# An antibody Fv against Enterococcus faecalis hemolysin

Target, hemolysin from Enterococcus faecalis: SNADEVENLYTQVADNEYLVQGRMLIDEFNEVFETDLHMSDVDTMAGYLITALGTIPDEGEKPSFEVGNIKLTAEEMEGTRLLVLRVHFYDEE

Starting Fv, numbered sequentially along each chain: VH: EVQLQQSGAELVKPGASVKLSCTASGFTITSVYVHWVKQRPEKGLEWIGRINPSNGDTKYDPKFQDKATITADTSSNTAYLQLSSLTSEDTAVYYCAGFRGLNREYWGQGTTLTVSS VL: DIQMTQSPASLSASVGETVTITCRASGNILNRLAWYQQKQGKSPQLLVYNAKWLADGVPSRFSGSGSGTQYSLKINSLQPEDFGSYYCQHRGLSTRTFGGGTKLEIK

Co-folded model of the target and the binder:
Amino acid sequence: SNADEVENLYTQVADNEYLVQGRMLIDEFNEVFETDLHMSDVDTMAGYLITALGTIPDEGEKPSFEVGNIKLTAEEMEGTRLLVLRVHFYDEE
Amino acid sequence: EVQLQQSGAELVKPGASVKLSCTASGFTITSVYVHWVKQRPEKGLEWIGRINPSNGDTKYDPKFQDKATITADTSSNTAYLQLSSLTSEDTAVYYCAGFRGLNREYWGQGTTLTVSS
Amino acid sequence: DIQMTQSPASLSASVGETVTITCRASGNILNRLAWYQQKQGKSPQLLVYNAKWLADGVPSRFSGSGSGTQYSLKINSLQPEDFGSYYCQHRGLSTRTFGGGTKLEIK
Repeated sequence: SNADEVENLYTQVADNEYLVQGRMLIDEFNEVFETDLHMSDVDTMAGYLITALGTIPDEGEKPSFEVGNIKLTAEEMEGTRLLVLRVHFYDEE
Repeated sequence: EVQLQQSGAELVKPGASVKLSCTASGFTITSVYVHWVKQRPEKGLEWIGRINPSNGDTKYDPKFQDKATITADTSSNTAYLQLSSLTSEDTAVYYCAGFRGLNREYWGQGTTLTVSS
Repeated sequence: DIQMTQSPASLSASVGETVTITCRASGNILNRLAWYQQKQGKSPQLLVYNAKWLADGVPSRFSGSGSGTQYSLKINSLQPEDFGSYYCQHRGLSTRTFGGGTKLEIK
């Protein structure tokens, strides 16, 4: 089975809150969370957030970007590489 | 107020096709993925497939690949399930469900389809 | 393809009892499992997602547990409104697969 590939991509840490690997493809994110994120010339969730922020965060800075009902936070950097995003889904109002 | 309203019961002959509808009220159909689920008498739930109404992308369980076609019309806020070459095995209640993330879902009331000569 | 085996197929219990329903997956599903309740004549309702997280409004007497290939739904102190059918569902990357269901009847 391909279960090991999915295991390495995300983990739920609280209600509506997930840690997502930066290497997770945007298409994979959309399949798992049933969302509709897209960005031209960007394939990964790390690329999505870095492009949306417009800068590469320093380690420990943890800036956020909101899109629709989703908050994406640069949770873990290794040098200039975004390893882990924190993802929070807000309730519809 | 927020609802998925499904079309009424259908009685159809074997060999025909049918198109069931699922209309969103109180929200825009493009804000959810729409899934279809089959439940035959004395059988459990079976996942048929789903569509992302924003771009038309579909996924199906392999056993429904040649039976079902899922579409959406954003202008009418409606998703559809078309079933072809109907047989008695297609007699069932069909549910649509709208999913937003992993824990938010809206279920339609179900449509009973009876295939009888 | 992941197959889901749910047991028991039916269960009789009294109000106030504690029951456990299990699902076994044919391969590791990494906690990507939901539990649904379906009352007679009604649409299914989500109880648990990602194996152990309760959906909004679900009473705390429901709990999900398990990992790998073995998962359980536990209902403590059954109430009259808990009788009905229960289904597990694997939420795979491409497809979803329901277990065969458990009919919980009042004794």

Every structure and every effect on binding described here is predicted by computation, and none is measured.

## CDR-H1 and the VL face

The first variant combines VH Y33V with VL L30N. In the starting design, which serves as the reference, VH Y33 lies against target E34 and T35 and hydrogen-bonds to the T35 backbone, while VL L30 rests on target V6 and E7. The variant scores below the reference and yields no reliable pose. Valine probably cannot cover the surface that the ring does, and asparagine is less suited to a nonpolar contact, but the two effects cannot be separated.

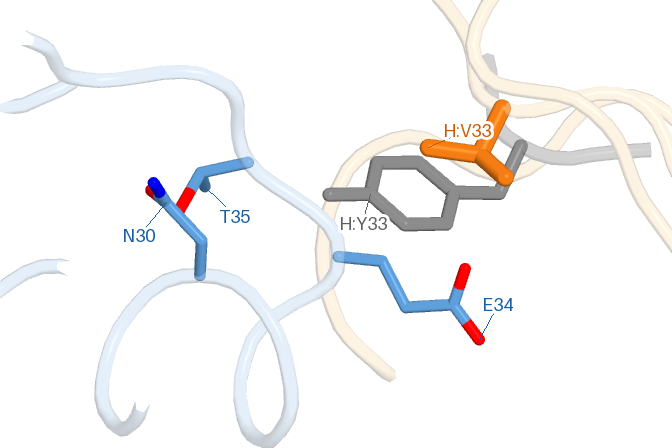
VH Y33V near target N30, E34 and T35, with the old side chain in gray, the new one in orange and target residues in blue. In every panel, a dashed line is a polar contact in that particular model; the text follows the consensus of the predictions, so the two can differ.

The next variant pairs VL N28Y with VL Y49G. VL N28 only grazes target A3, whereas the framework residue VL Y49 leans on target Q12 and hydrogen-bonds to Q12 and D15. This pair scores far below the reference, with no dependable model of the complex. Glycine removes both ring and hydroxyl from an engaged position, making it the likelier cause, although the added tyrosine may contribute.

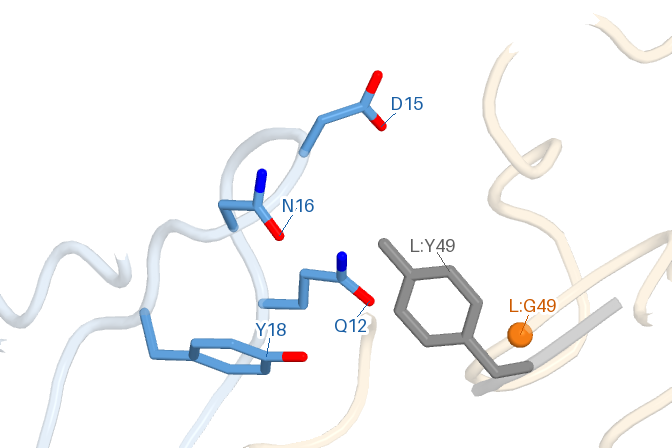
VL Y49G with target Q12, D15, N16 and Y18.

VL L93I changes a CDR-L3 leucine that lightly brushes target V6, E28, E31 and V32. It scores below the reference, and its pose is uncertain. Such faint contacts do not explain the loss, though branching closer to the backbone may disturb the loop.

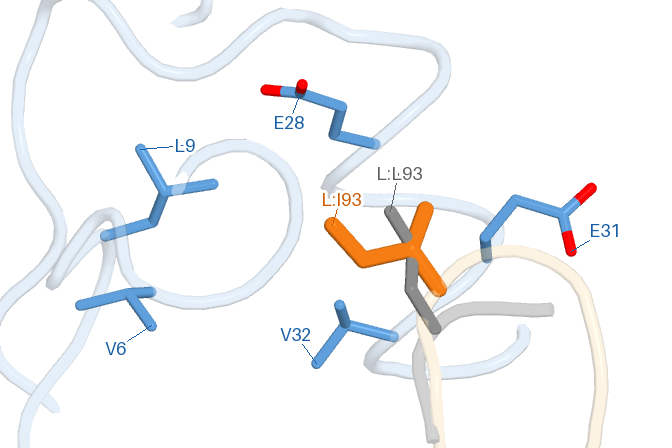
VL L93I with target V6, L9, E28, E31 and V32.

VH N52T and VL L30F are tried together. VH N52, in CDR-H2, hydrogen-bonds to target D36, and VL L30 sits against target V6 and E7. The result scores below the reference, without a trustworthy pose. Threonine may be too short to reach the aspartate, or phenylalanine too bulky for the leucine's place.

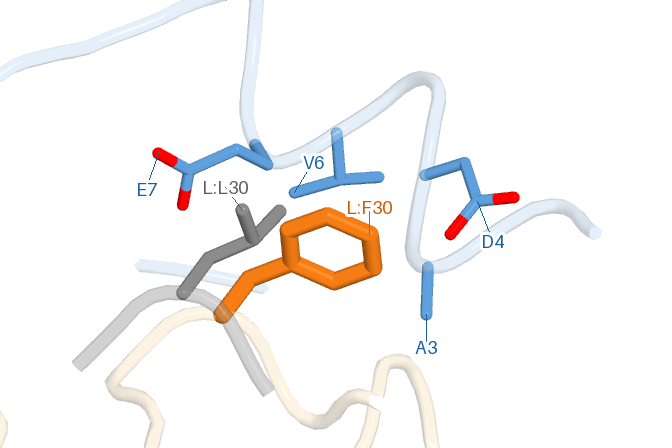
VL L30F with target A3, D4, V6 and E7.

VH G101D comes with VL Y49H. VH G101, in CDR-H3, makes a backbone-to-backbone hydrogen bond with target F33, and VL Y49 engages target Q12 and D15. The variant scores far below the reference and cannot be placed reliably. Aspartate brings negative charge toward an acidic target, and histidine lacks tyrosine's reach, so either could be responsible.

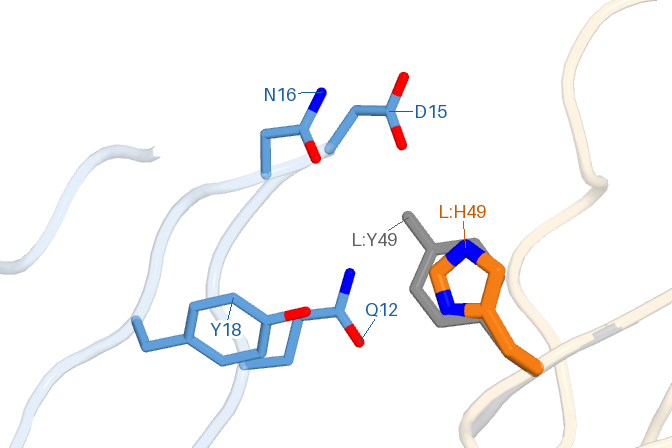
VL Y49H, laid onto the earlier design's pose, with target Q12, D15, N16 and Y18.

VH Y33M, on its own, replaces the ring that covers target E34 and T35 and bonds to the T35 backbone. It scores below the reference, and no convincing pose emerges. Methionine is long and hydrophobic, so the site appears to need something more, perhaps a flat ring with a hydrogen-bond donor.

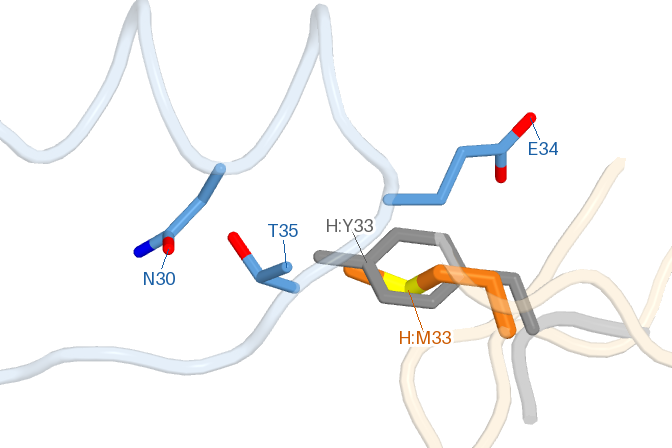
VH Y33M with target N30, E34 and T35.

VL R32F alters a CDR-L1 arginine that lies along target Y10 and hydrogen-bonds to both its side chain and its backbone. This single mutation scores far below the reference and leaves the pose unresolved. Phenylalanine could in principle stack with a tyrosine, but it cannot donate hydrogen bonds, which probably matter here.

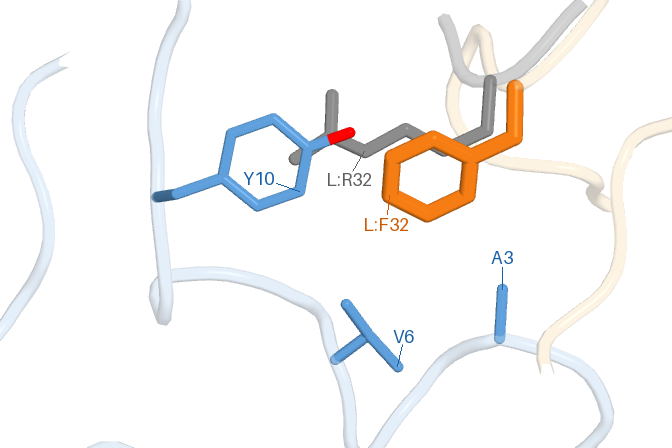
VL R32F with target A3, V6 and Y10.

## The CDR3 loops and the area around target F33 and E34

VH G101R puts a long side chain on the residue whose backbone bonds to target F33. The variant scores above the starting design and becomes the reference. The arginine forms a salt bridge with target D91, and VH F99 now contacts target E34. Glycine apparently leaves room for a positive group to reach the acidic C-terminal tail of the target sequence, which also fits the poor result of the variant with aspartate here.

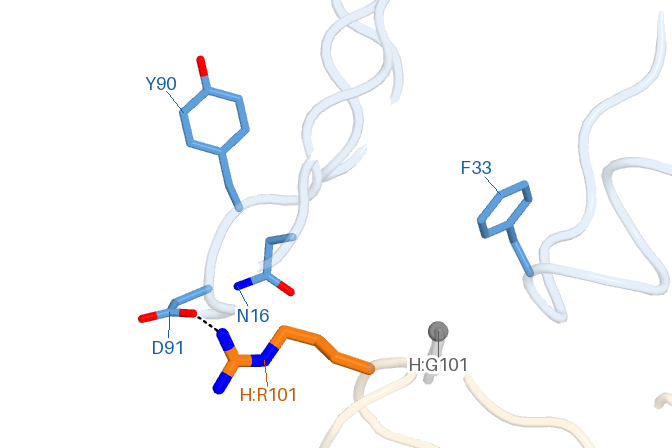
VH G101R with target N16, F33, Y90 and D91.

On that background, VH Y33W is combined with VH L102Q. VH Y33 now touches target E34 and bonds to the backbones of N30 and T35, while VH L102 nestles against target Y18 and F33. The pair scores above the reference, and both mutations are carried forward.

VH W33 spreads over target N30, E31 and E34 and keeps the T35 backbone bond. VH Q102 contacts target Y10, Y18, V32 and F33, hydrogen-bonds to both tyrosines, and bonds to E34 through its own backbone. Elsewhere, VH K59 gains a salt bridge with target E31, while VH H35 loses hold of target E34 and VH R100 no longer rests against target E92. A broader ring and an amide that can pair with tyrosine hydroxyls are both plausible gains, but neither is tested alone.

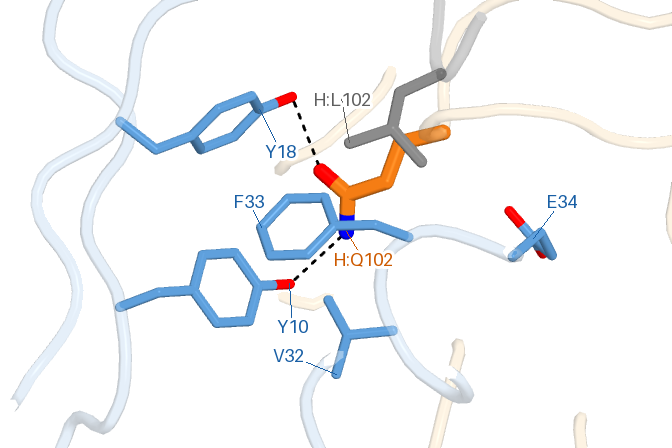
VH L102Q with target Y10, Y18, V32, F33 and E34.

VL S94V changes a CDR-L3 serine that has no lasting contact with the target. It scores about level with the reference and is not kept. The valine finds no partner either, so its extra nonpolar surface presumably adds nothing.

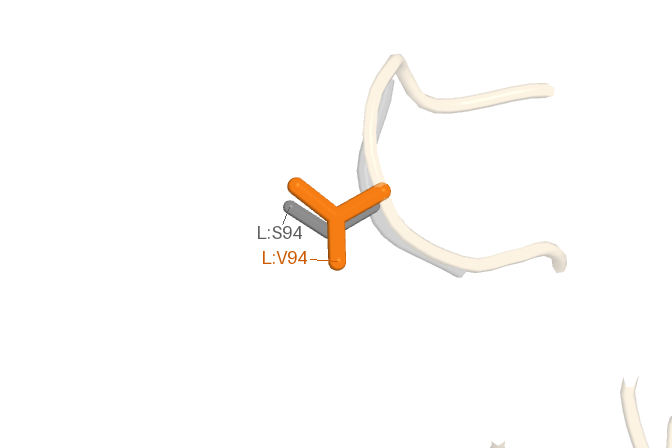
VL S94V, with no target residue close enough to be drawn.

VH W33P and VH R101M follow as a pair. VH W33 covers target N30, E31 and E34 and bonds to the T35 backbone. In this reference, VH R101 touches target F89, bonds to the backbones of F33 and Y90, and forms a salt bridge with D91. The variant scores below the reference.

Proline retains only the contact with target E34. Methionine keeps the F33 bond and F89 contact and adds a backbone bond to E34, but loses Y90 and D91. VH N52 also lets go of target D36 and VH K59 no longer lies against target E31, which VL L93 now touches. The missing ring and the missing charge may both count.

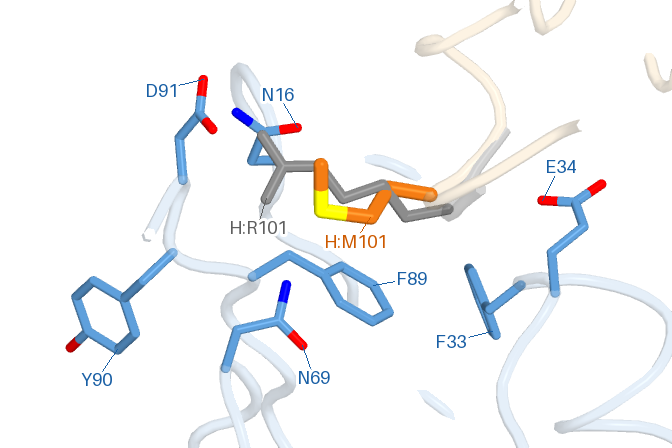
VH R101M with target N16, F33, E34, N69, F89, Y90 and D91.

VH F99L trims a CDR-H3 residue that sits against target E34. Scoring above the reference, it takes over that role. Leucine touches the same glutamate, so the contacts do not explain the gain. The smaller side chain may simply fit better.

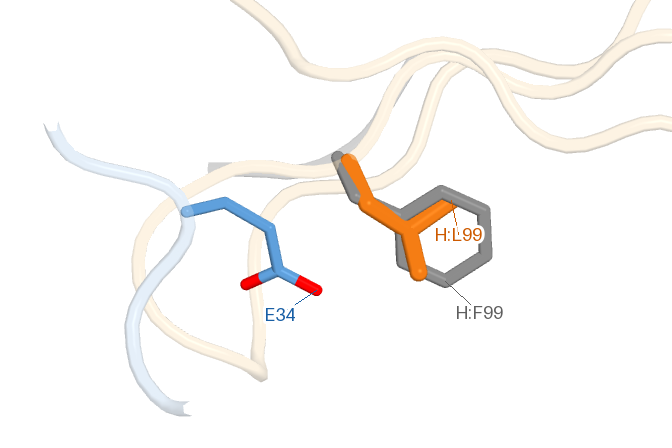
VH F99L with target E34.

## VL against the target's N-terminal segment

VL R32L replaces the arginine that, in the current reference, hydrogen-bonds to target N8 and lies against Y10. It scores below the reference. Leucine keeps the Y10 contact but drops the N8 bond. VH S54 loses a bond to target D36 and VH D57 comes close to the like-charged target E31, although VH R100 gains a salt bridge with target E92. As with phenylalanine, a purely nonpolar side chain seems insufficient.

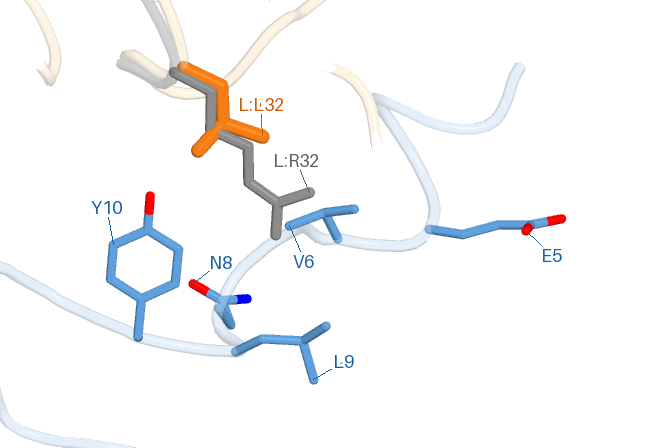
VL R32L with target E5, V6, N8, L9 and Y10.

VL R32K is tried alongside the reversion VH L99F. VL R32 engages target N8 and Y10, and VH L99 touches target E34. The combination scores below the reference. Lysine preserves the N8 bond and the Y10 contact and bonds to the Y10 backbone, while phenylalanine still meets E34. VH D57 again approaches target E31, and VH R100 again pairs with target E92. Undoing the helpful leucine could account for the drop, so lysine's own effect stays open.

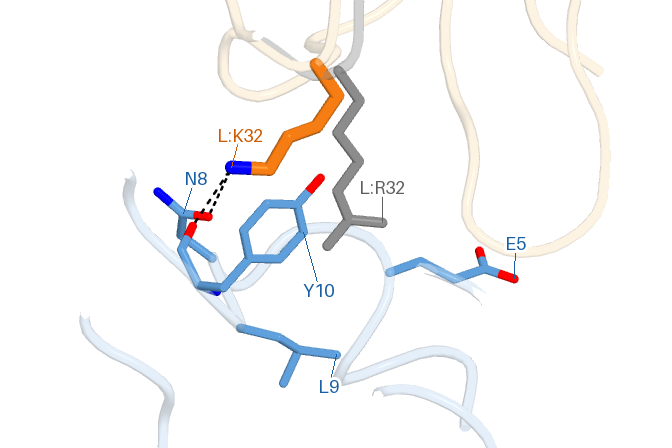
VL R32K with target E5, N8, L9 and Y10.

Next come VL L30R and VL Y49D. VL L30 rests on target V6, and VL Y49 both touches and hydrogen-bonds to target Q12. The variant scores far below the reference. Arginine contacts target E7 and N8 and bonds to N8, but aspartate hardly reaches Q12. The pose shifts, separating VH L99 from target E34 and VH R101 from target F33 and F89. Every variant lacking VL Y49 has fared much worse, which suggests that this tyrosine helps seat the Fv, though each carries a second mutation.

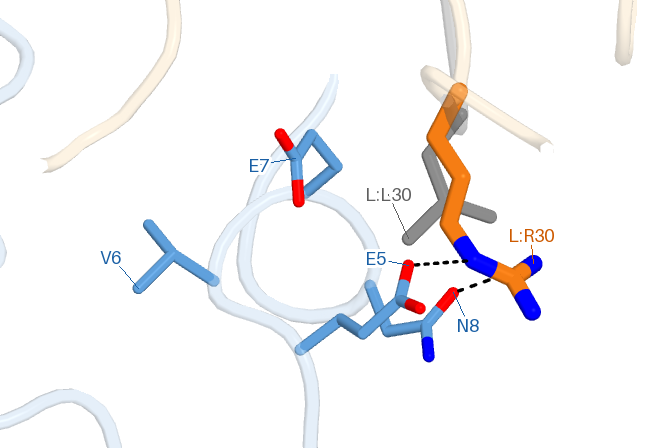
VL L30R with target E5, V6, E7 and N8.

VL N50V changes a CDR-L2 asparagine that hydrogen-bonds to target Y10 and Q12. By itself, it scores far below the reference. Valine only skims target Q12 and Y18, VH Q102 loses its bond to target Y18, and VL D56 sits close to the like-charged target D15. The amide likely supports a polar network spanning both chains, which a similarly sized hydrophobic group cannot maintain.

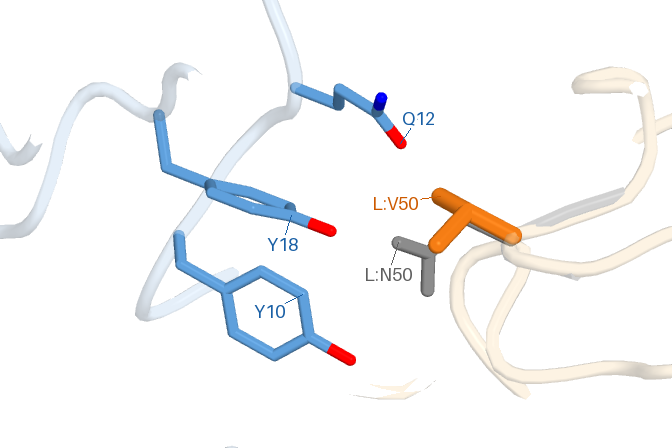
VL N50V with target Y10, Q12 and Y18.

## CDR-H3 and the acidic loops

VH N55S is paired with VH N103K. VH N55, in CDR-H2, has no consistent target contact, and VH N103 hydrogen-bonds to target N16. This variant scores above the reference and replaces it, keeping both mutations. Serine remains unengaged, while lysine holds the N16 bond and adds a salt bridge with target D15. VH R100 and R101 also gain salt bridges with target E92. The new charge pairing makes lysine the more plausible contributor, though it is not isolated.

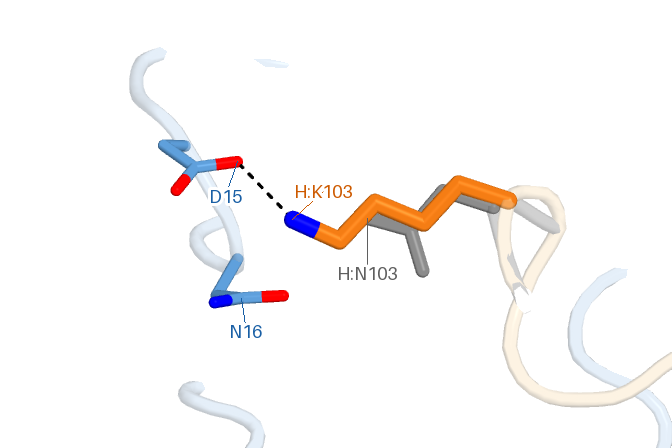
VH N103K with target D15 and N16.

VH R104I replaces an arginine that now only skirts target D91, E92 and E93. Its score is essentially unchanged from the reference, and it is not adopted. Isoleucine makes no persistent contact, and VH R101 loses its touch on target N69. A charge this loosely engaged seems to contribute little.

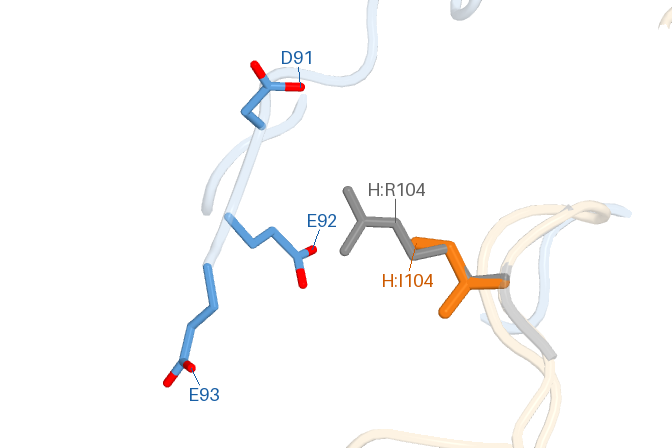
VH R104I with target D91, E92 and E93.

## The resulting interface

The best design carries VH Y33W, N55S, F99L, G101R, L102Q and N103K, with VL unchanged. It scores far above the starting design, and its interface is predicted with confidence.

Best design: VH: EVQLQQSGAELVKPGASVKLSCTASGFTITSVWVHWVKQRPEKGLEWIGRINPSSGDTKYDPKFQDKATITADTSSNTAYLQLSSLTSEDTAVYYCAGLRRQKREYWGQGTTLTVSS VL: DIQMTQSPASLSASVGETVTITCRASGNILNRLAWYQQKQGKSPQLLVYNAKWLADGVPSRFSGSGSGTQYSLKINSLQPEDFGSYYCQHRGLSTRTFGGGTKLEIK

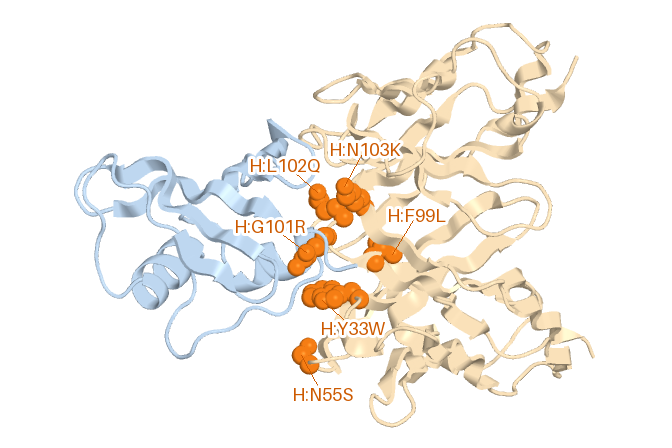
The whole final complex, with the target in pale blue, the binder in pale orange and side chains that differ from the start as orange spheres.

The predictions favor positive side chains that reach the target's acidic residues directly. VH R101 has the clearest support, pairing with target D91 when introduced and with E92 in the best design. VH K103 meets target D15, VH R100 target E92, VH R50 and K59 target E31, and VL R96 target E34. Around target E34, they favor a large aromatic hydrogen-bond donor at VH 33 and leucine over phenylalanine at VH 99.

Around target Y10, Q12 and Y18, the favored side chains combine close contact with hydrogen bonding: VH Q102 and VL R32, Y49 and N50. VL W53 covers target Q12 to A14 and VH N52 bonds to target D36, though neither is tested alone. Leucine remains the best-supported choice at VL 30 and VL 93, while VL 94 and VH 104 appear tolerant.

The modelled results argue against nonpolar replacements at VL 32 and VL 50 and against nonaromatic residues at VH 33. With less certainty, because those mutations come only in pairs, they also argue against replacing VL Y49 or giving up the positive charge at VH 101.